# Shaping a nanobody against a Marispirochaeta GST N-terminal domain

The target was a GST N-terminal domain-containing protein from Marispirochaeta, and the sequence used may represent just one domain of it. The site lay across a helical stretch near the N-terminus, several loops and parts of the strands.

Target sequence: MAKERERSWKIMFDYVDFQHREGSIKDRELKLFALSTCGFCKKAMAFLEENNLDYEYIFVDLIDSEVKNKIKADFEKRFEKKMLFPTLIVDDEEFLVGFIKFYWQKLAA

Starting nanobody (VHH, 115 residues): QLQLVESGGGLVQAGGSMRLSCAASRNVRFSLMGWHRQAPGKQRELVAKIRGSRTDYADSVKGRFTISRDNTKNTVYLQMNSLKVEDTAVYYCAAIERRSSTEYWGQGTQVTVSS

Computed backbone of the complex, before any changes:
């Protein structure tokens, strides 16, 4: 078992104006960080929609640079990794980087 | 605006059980819901939280407390088993709305565990 995890009573990225894609499966809170010109990001979105997963997303390349920099800083502080795209945050506690179907299909299981 | 009303607190002997309820004035299906507690002279601490079907607990209560909810009744529960004197505190129900991040708090209910 991992050591005691830091507990948090807040919604990560609460300053981000996410777009919402409604899905019937809402077991997890899914936040997708993407680039508008990224093919893997589009594949990730298609996967989530094909599996009826409710999620929010933002195209980080289309928002104000100050907000973009804060997103990257907050991600790095929380997960000790640089943010790459696409990145999916699950329940503000876990992340999946890159669209890798093997790992993402567990969201639908 | 969202109102949260706790009930179920009181006096209980160590080793006993108690169930707290938190009634919400409207739908909280997509909110982060949780129970916090504050013992005299201590900072308020998160005890348990629930988001969708996922739950998480403070290490001090794992295996003894269970958070659950009934979305048809807009109610969140905290089942507390194997209570210890150290669990004595005012317990607060809280919610954070998913999209606005607005926090809402109940007025609290006292739980007193006697030896």
């Amino acid at each position: 078992m991992a050591k005691e995890r830091e507990r948090s009573w807040k919604i990560m990225f609460d300053y981000v104006d996410f777009q919402h894609r409604e899905g019937s499966i809402k077991d997890r809170e899914l936040k997708l960080f993407a680039l508008s010109t990224c093919g893997f990001c589009k594949k990730a979105m298609a996967f989530l929609e094909e599996n009826n997963l409710d999620y929010e997303y933002i195209f980080v390349d289309l928002i104000d640079s100050e907000v973009k920099n804060k997103i990257k800083a907050d991600f790095e502080k929380r997960f000790e990794k640089k943010m790459l795209f696409p990145t999916l945050i699950v329940d503000d506690e876990e992340f999946l980087v890159g669209f890798i179907k093997f790992y993402w299909q567990k969201l639908a299981a | 605006q969202l109102q949260l009303v706790e009930s179920g607190g009181g006096l209980v002997q160590a080793g006993g059980s108690m169930r707290l309820s938190c009634a919400a004035s409207r739908n909280v299906r997509f909110s982060l819901m949780g129970w916090h507690r504050q013992a005299p002279g201590k900072q308020r601490e998160l005890v348990a939280k629930i988001r969708g079907s996922r739950t998480d607990y403070a290490d001090s209560v794992k295996g003894r407390f269970t958070i659950s909810r009934d979305n048809t009744k807009n109610t969140v529960y905290l089942q507390m088993n194997s209570l210890k004197v150290e669990d004595t505190a005012v317990y607060y129900c809280a919610a954070i709305e998913r999209r606005s991040s607005t926090e809402y708090w109940g007025q609290g209910t006292q739980v007193t565990v006697s030896s």

All complexes here were modeled, and all binding outcomes were predictions, not measurements. Residues are numbered sequentially along each chain, without an antibody numbering scheme. Every mutation was made in the binder, on the best design so far, called the template. The starting nanobody could not be placed on the target with confidence.

## CDR1 and CDR2

The first design, with alanine in place of Phe30 and aspartate in place of Gly34, was predicted to diminish binding. These mutations removed an aromatic ring from CDR1 and put a charge where there had been no side chain. Neither version had a reliable pose, so contacts could not explain the result, and the starting sequence remained the template.

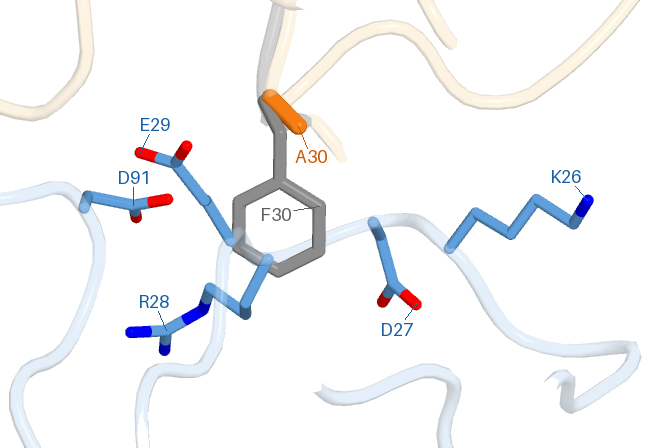
Alanine (orange) in place of Phe30 (gray), with the old binder laid onto the new pose and target Lys26 to Glu29 and Asp91 in blue. The close-ups each come from a single predicted structure, whose polar contacts are dashed; the text follows the consensus of the predictions, so the two can differ.

Arginine in place of Gly52, in CDR2, was predicted to boost binding, and this design became the template. The binder now had a defined pose. Its Arg52 hydrogen-bonded to the backbone of target Lys26 and Arg28, lay against target Asp27 to Glu29, and formed a salt bridge with target Asp54. Arginine combines reach, positive charge and several hydrogen-bond donors, which probably let it anchor CDR2 to this loop.

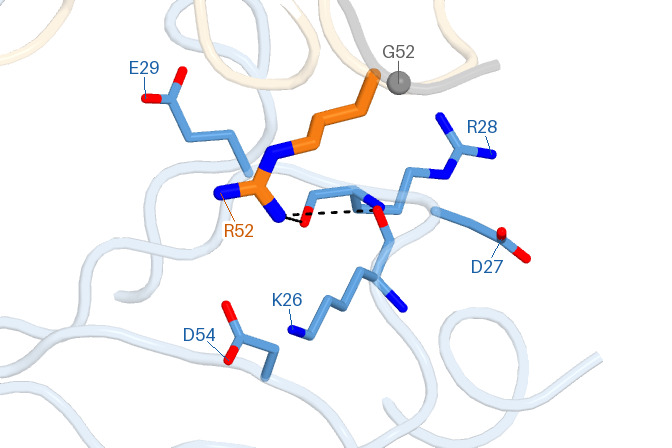
Arginine in place of Gly52, with target Lys26 to Glu29 and Asp54.

Next door, arginine in place of Ser53 was predicted to be harmful and was dropped. The serine had hydrogen-bonded to target Asp27, including from backbone to backbone. Arginine exchanged that bonding for a salt bridge to the same residue, while binder Arg51 lost its hydrogen bond to the backbone of target Asp91. An exposed charge pair was apparently a poor trade for precise backbone pairing.

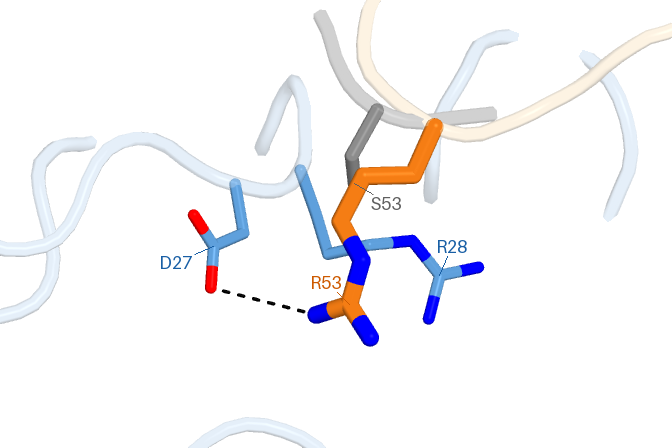
Arginine in place of Ser53, with target Asp27 and Arg28.

## The CDRs and the target's charged surface

A design with glutamate in place of Arg29, glutamine in place of Arg51 and lysine in place of Arg98 was predicted to stabilize the complex, and all three were carried forward. Binder position 29 had no lasting contact before or after. Gln51 gave up salt bridges to target Glu29 and Asp92, while Lys98 preserved those to target Glu29 and Glu56. Binder Leu32 took over from Ile96 against target Lys10, and binder Lys49 and Arg54 lost their bridges to target Glu93 and Glu94. With so much lost, the contacts offered no clear reason for the gain.

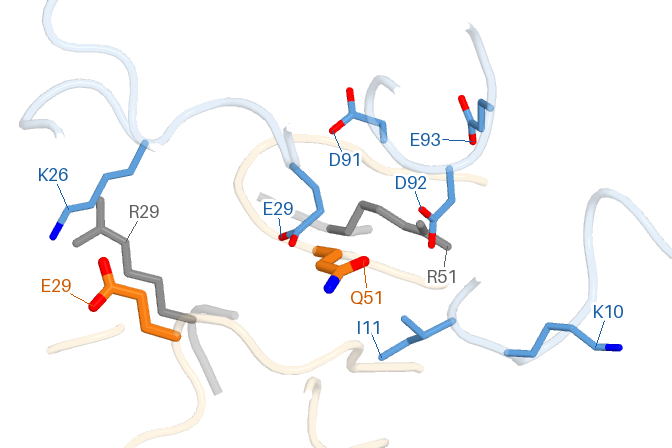
Glutamine in place of Arg51 and glutamate in place of Arg29, with target residues including Lys10, Glu29, Asp91 and Asp92.

In CDR3, asparagine in place of Ser101 was predicted to diminish binding, so serine stayed. Either residue touched and hydrogen-bonded to target Asp14. The differences appeared in CDR2, where Arg52 no longer rested against target Glu29, nor Ser53 against target Asp27. The larger side chain may have altered how the binder sat.

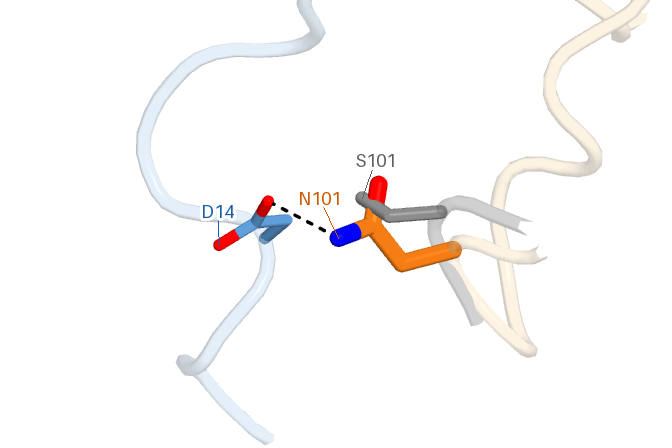
Asparagine in place of Ser101, with target Asp14.

Threonine in place of Phe30 was predicted to be harmless but no improvement, and the template kept phenylalanine. The ring had leaned on target Lys26, whereas threonine only grazed target Glu29, and binder Lys98 gained packing against target Glu56. The aromatic contact therefore seemed dispensable.

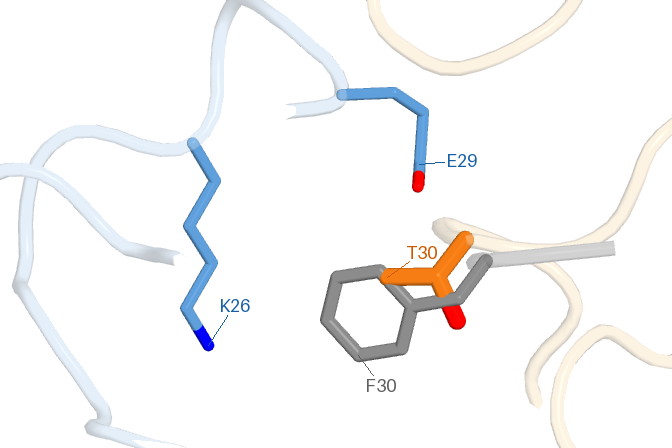
Threonine in place of Phe30, with target Lys26 and Glu29.

Threonine in place of Asp56, together with glutamate in place of Thr102, was predicted to be helpful and gave the next template. Neither new residue made steady contact, but binder Asp56 had been close to target Glu93, negative against negative. Binder Lys49 and Arg54 now regained their salt bridges to target Glu93 and Glu94, and binder Glu103 hydrogen-bonded to target Trp9. Relief of repulsion was a plausible cause, although the mutations were never tested separately.

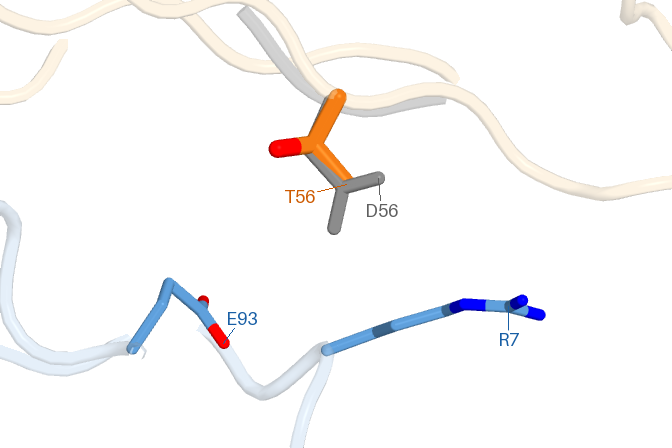
Threonine in place of Asp56, with target Arg7 and Glu93.

## CDR3 and its partners

Tyrosine in place of Lys98 was predicted to destabilize the complex severely and was rejected. Lysine had bridged target Glu29 and Glu56, despite the like charge of target Lys31 nearby. Tyrosine lay against these residues and hydrogen-bonded to target Glu56, but supplied no charge. Binder Arg52 also lost its bridge to target Glu29, though binder Gln51 gained a hydrogen bond there. Neutral contacts seemed unable to replace charge pairing at these carboxylates.

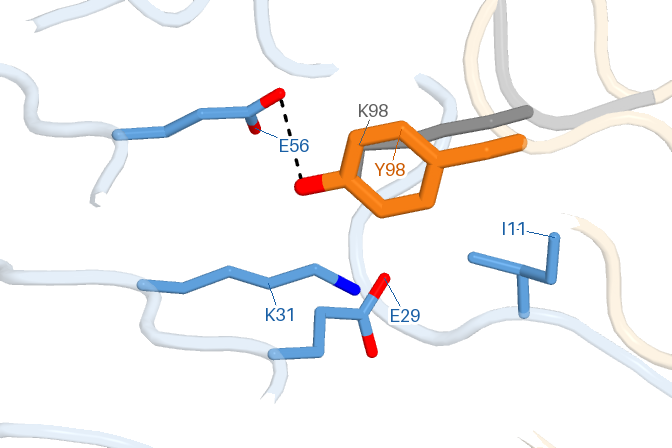
Tyrosine in place of Lys98, with target Ile11, Glu29, Lys31 and Glu56.

With tyrosine in place of Ser101, the prediction was a boost in binding, and the mutation joined the template. Serine's hydrogen bond to target Asp14 disappeared, but the ring spanned target Ile11 as well as Asp14. Covering the nonpolar isoleucine was probably worth more than a hydrogen bond that water could also provide.

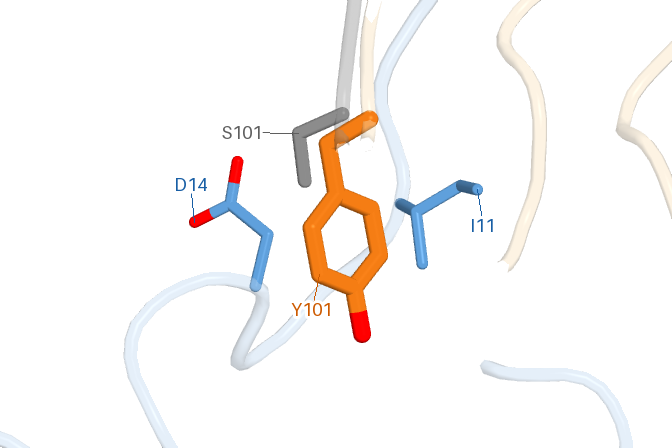
Tyrosine in place of Ser101, with target Ile11 and Asp14.

Combining tryptophan in place of Lys49, aspartate in place of Glu97 and leucine in place of Lys98 was predicted to be very harmful, and the template stood. No dependable pose remained. Binder Lys49 had hydrogen-bonded to the backbone of target Ser8 and rested on target Trp9, while binder Glu97 had only brushed target Ile11. Removing the charge at binder position 98 was a reasonable suspect, given the tyrosine result there, but its share could not be separated.

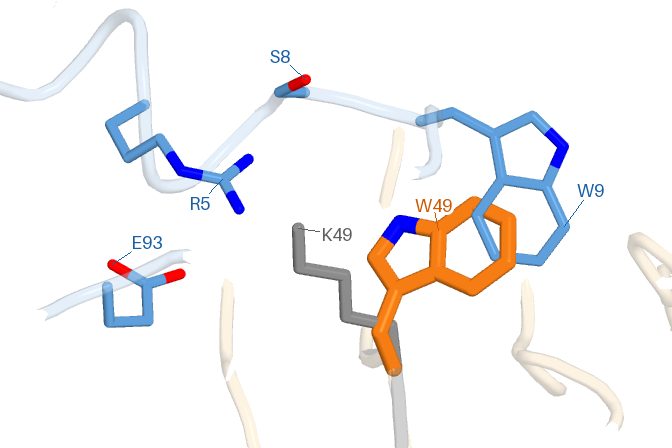
Tryptophan in place of Lys49, with the variant laid onto the template's pose beside target Arg5, Ser8, Trp9 and Glu93.

## CDR2 and the acidic stretch from target Asp91 to Glu94

Arginine in place of Gln51, a return to the original residue, was predicted to diminish binding and was not kept. Glutamine had scarcely reached target Ile11 and Glu29. Arginine pressed against them and formed salt bridges with target Glu29 and Asp92, but also approached the positive target Lys31. That repulsion, or the cost of stripping water from charged groups, may have outweighed the bridges.

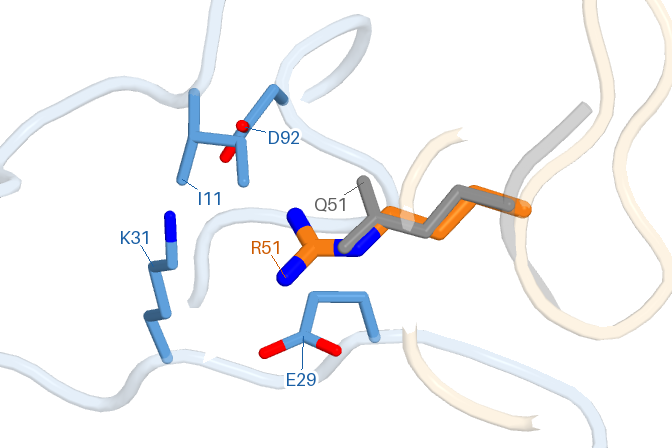
Arginine in place of Gln51, with target Ile11, Glu29, Lys31 and Asp92.

Glycine in place of Ser53 with lysine in place of Arg54 left predicted binding about the same, so the template did not change. Glycine retained the backbone-to-backbone hydrogen bond with target Asp27, which requires no side chain. Lysine bridged to target Glu93 instead of Glu94, and binder Thr56 gained a hydrogen bond to target Glu93. This run of acidic residues appeared to offer a positive side chain alternative partners.

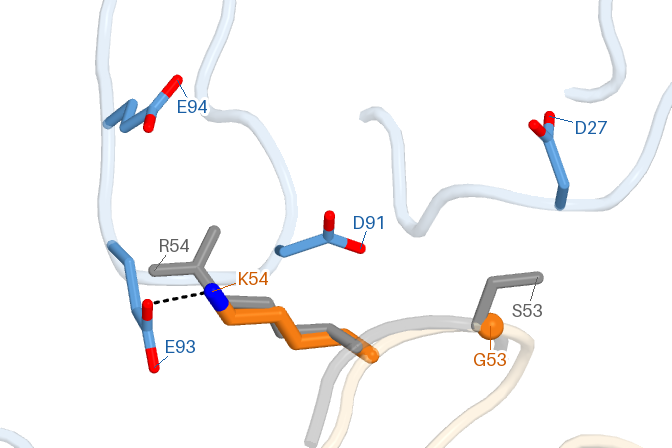
Lysine in place of Arg54 and glycine in place of Ser53, with target Asp27, Asp91, Glu93 and Glu94.

## Around target Glu29 and Trp9

Arginine in place of Lys98 with threonine in place of Ser100 was predicted to diminish binding sharply, and neither was retained. Arginine still bridged target Glu29 and Glu56, and binder position 100 had no steady partner in either form. Binder Leu32 lost its packing against target Lys10, which hardly explained so large a drop. Lysine may have fitted better than the bulkier arginine, but an effect of threonine on the loop could not be excluded.

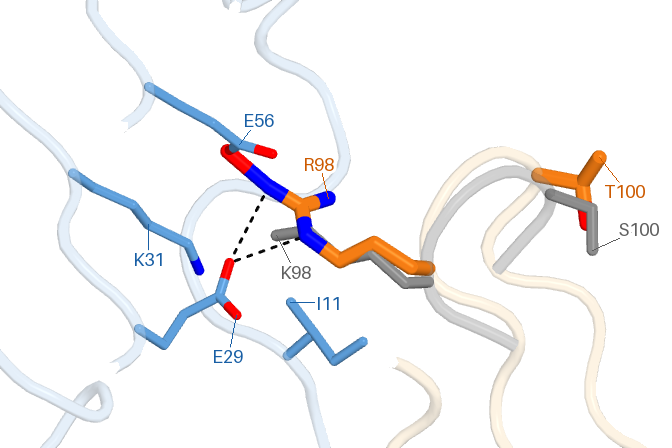
Arginine in place of Lys98 and threonine in place of Ser100, with target Ile11, Glu29, Lys31 and Glu56.

A design carrying lysine in place of Gly34, glutamate in place of Arg54 and arginine in place of Ile96 was predicted to destabilize the complex greatly. It had no trustworthy pose and was discarded. In the template, Gly34 had just reached target Trp9, Ile96 had covered target Trp9 to Ile11, and Arg54 had bridged to target Glu94. Long charged side chains could have crowded the tryptophan, and the new glutamate could have repelled the acidic stretch.

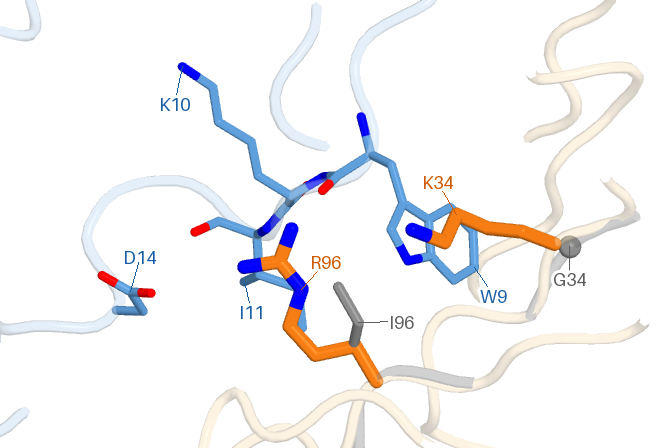
Arginine in place of Ile96 and lysine in place of Gly34, laid onto the template's pose beside target Trp9, Lys10, Ile11 and Asp14.

Tryptophan in place of Leu32 was predicted to be very harmful, so leucine remained. Leucine had fitted against target Trp9, Lys10 and Ile11, whereas tryptophan missed Lys10 and the pose shifted. Binder Lys49 lost its hydrogen bond to target Ser8, binder Arg52 lost its bridge to target Glu29, and binder Arg54 switched from target Glu94 to Glu93. The large ring probably could not fit without moving the whole binder.

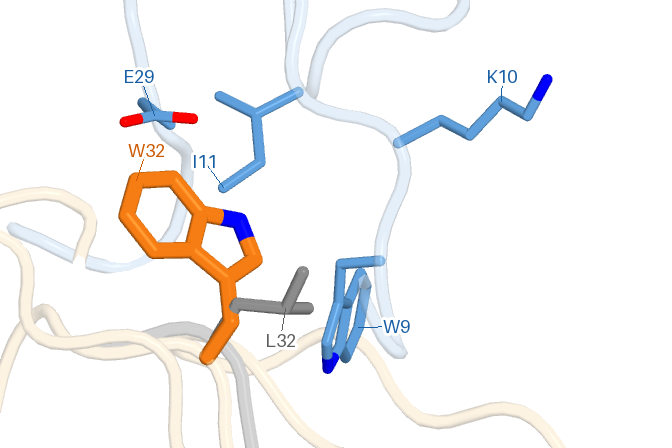
Tryptophan in place of Leu32, with target Trp9, Lys10, Ile11 and Glu29.

For isoleucine in place of Arg52 with asparagine in place of Ser53, the prediction was greatly diminished binding, and the pair was dropped. Isoleucine touched target Asp27 but could reproduce neither arginine's bridges to target Glu29 and Asp54 nor its hydrogen bond to target Lys26. Asparagine lost the backbone pairing with target Asp27. New contacts elsewhere, including binder Arg99 with target His20, apparently could not compensate for the loosened grip on this loop.

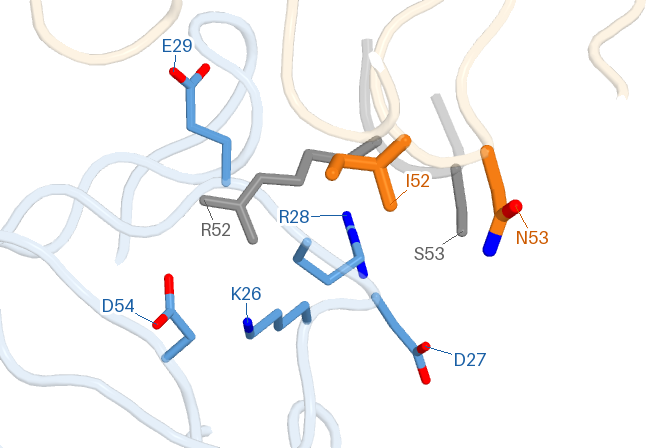
Isoleucine in place of Arg52 and asparagine in place of Ser53, with target Lys26 to Glu29 and Asp54.

Isoleucine in place of Ala94 plus asparagine in place of Lys98 was predicted to destabilize the complex severely, leaving the template as it was. The binder could no longer be placed reliably. Its small Ala94 had sat against target Trp9, where a branched side chain might not fit, and asparagine lacked lysine's charge and reach toward target Glu29 and Glu56. Either mutation could have been responsible.

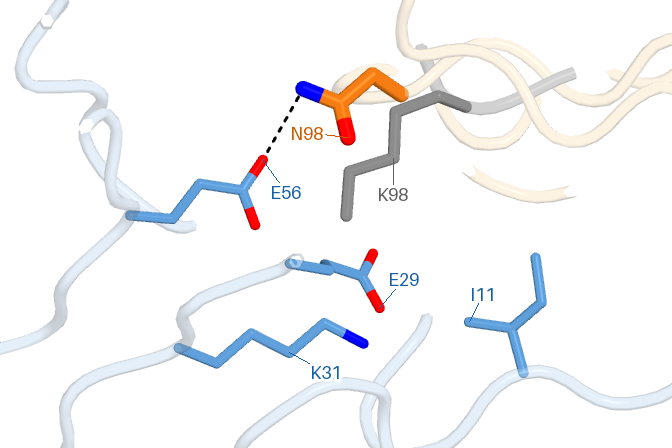
Asparagine in place of Lys98, with target Ile11, Glu29, Lys31 and Glu56.

## Around target Ile11 and Asp14

Leucine in place of Tyr101 was predicted to be harmful, and tyrosine was retained. Leucine still met target Asp14 but no longer covered target Ile11. Nonpolar character alone thus seemed insufficient, and the length and flat face of the ring probably mattered.

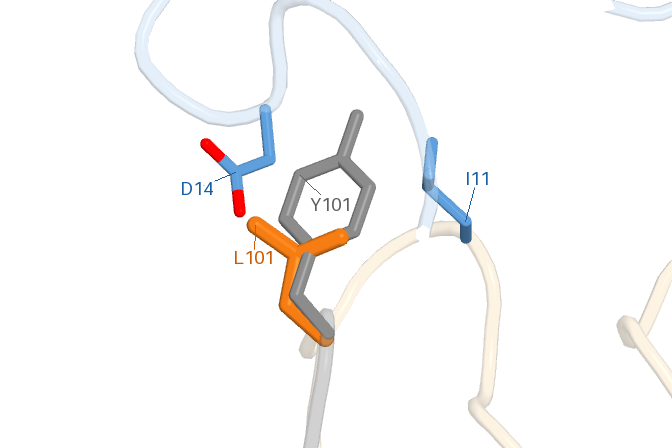
Leucine in place of Tyr101, with target Ile11 and Asp14.

Methionine in place of Leu32, leucine in place of Met33 and arginine in place of Tyr101 were together predicted to diminish binding greatly and were not adopted. Binder position 33 only skimmed target Trp9 either way. Arg101 hydrogen-bonded to the backbone of target Asp14, but neither it nor Met32 covered target Ile11, and binder Arg54 lost its bridge to target Glu94. Uncovering the isoleucine was a likely contributor, though no single mutation could be blamed.

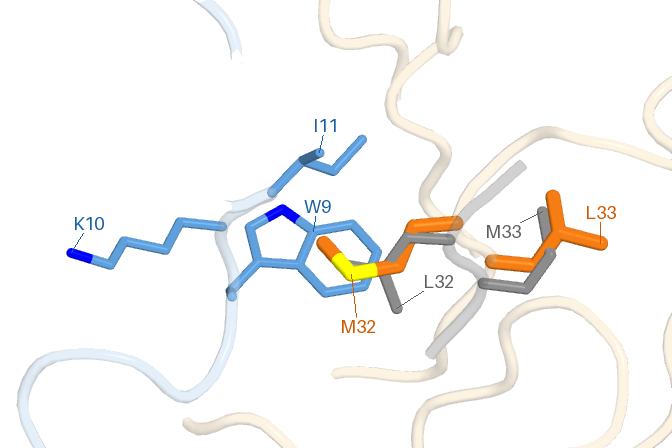
Methionine in place of Leu32 and leucine in place of Met33, with target Trp9, Lys10 and Ile11.

## The whole interface

The best design overall was the template that emerged with tyrosine in place of Ser101. It also carried Glu29, Gln51, Arg52, Thr56, Lys98 and Glu102 from earlier mutations. It was predicted to bind far better than the starting nanobody, with moderate confidence in the modeled interface.

Final sequence: QLQLVESGGGLVQAGGSMRLSCAASRNVEFSLMGWHRQAPGKQRELVAKIQRSRTTYADSVKGRFTISRDNTKNTVYLQMNSLKVEDTAVYYCAAIEKRSYEEYWGQGTQVTVSS

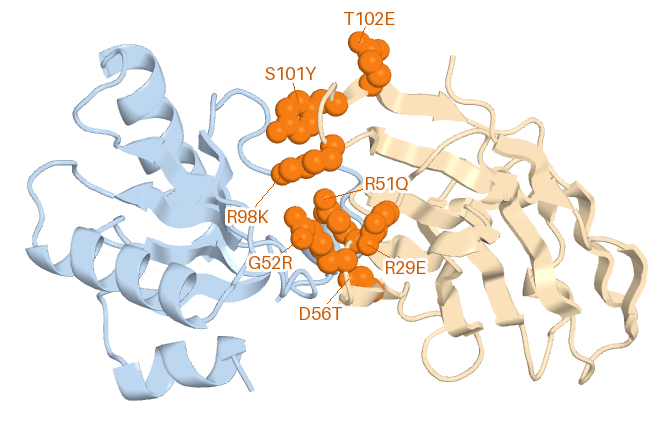
The final complex, with the target in pale blue, the binder in pale orange and side chains that differ from the start as orange spheres.

The predictions favored a binder that fitted closely around target Trp9 to Ile11. That meant medium-sized aliphatic side chains at binder positions 32 and 96, tyrosine at 101 to reach target Ile11, and probably small residues at 34 and 94. Binder His36, Leu46, Lys49 and Glu103 completed the surroundings of target Trp9, though none was tested alone.

They also favored positive charge at particular binder positions: arginine at 52 for target Glu29, Asp54 and the nearby loop backbone, lysine at 98 for target Glu29 and Glu56, and arginine or possibly lysine at 54 for target Glu93 or Glu94. At binder position 53, a small residue preserved backbone pairing with target Asp27, while neutral polar residues appeared to suit positions 51 and 56.

The predictions argued against a bulky ring at binder position 32, losing the charge at 52 or 98, and probably an acidic side chain facing target Glu93 or Glu94. They also disfavored arginine at 51 or 53, where new salt bridges came with weaker predicted binding despite the acidic surface.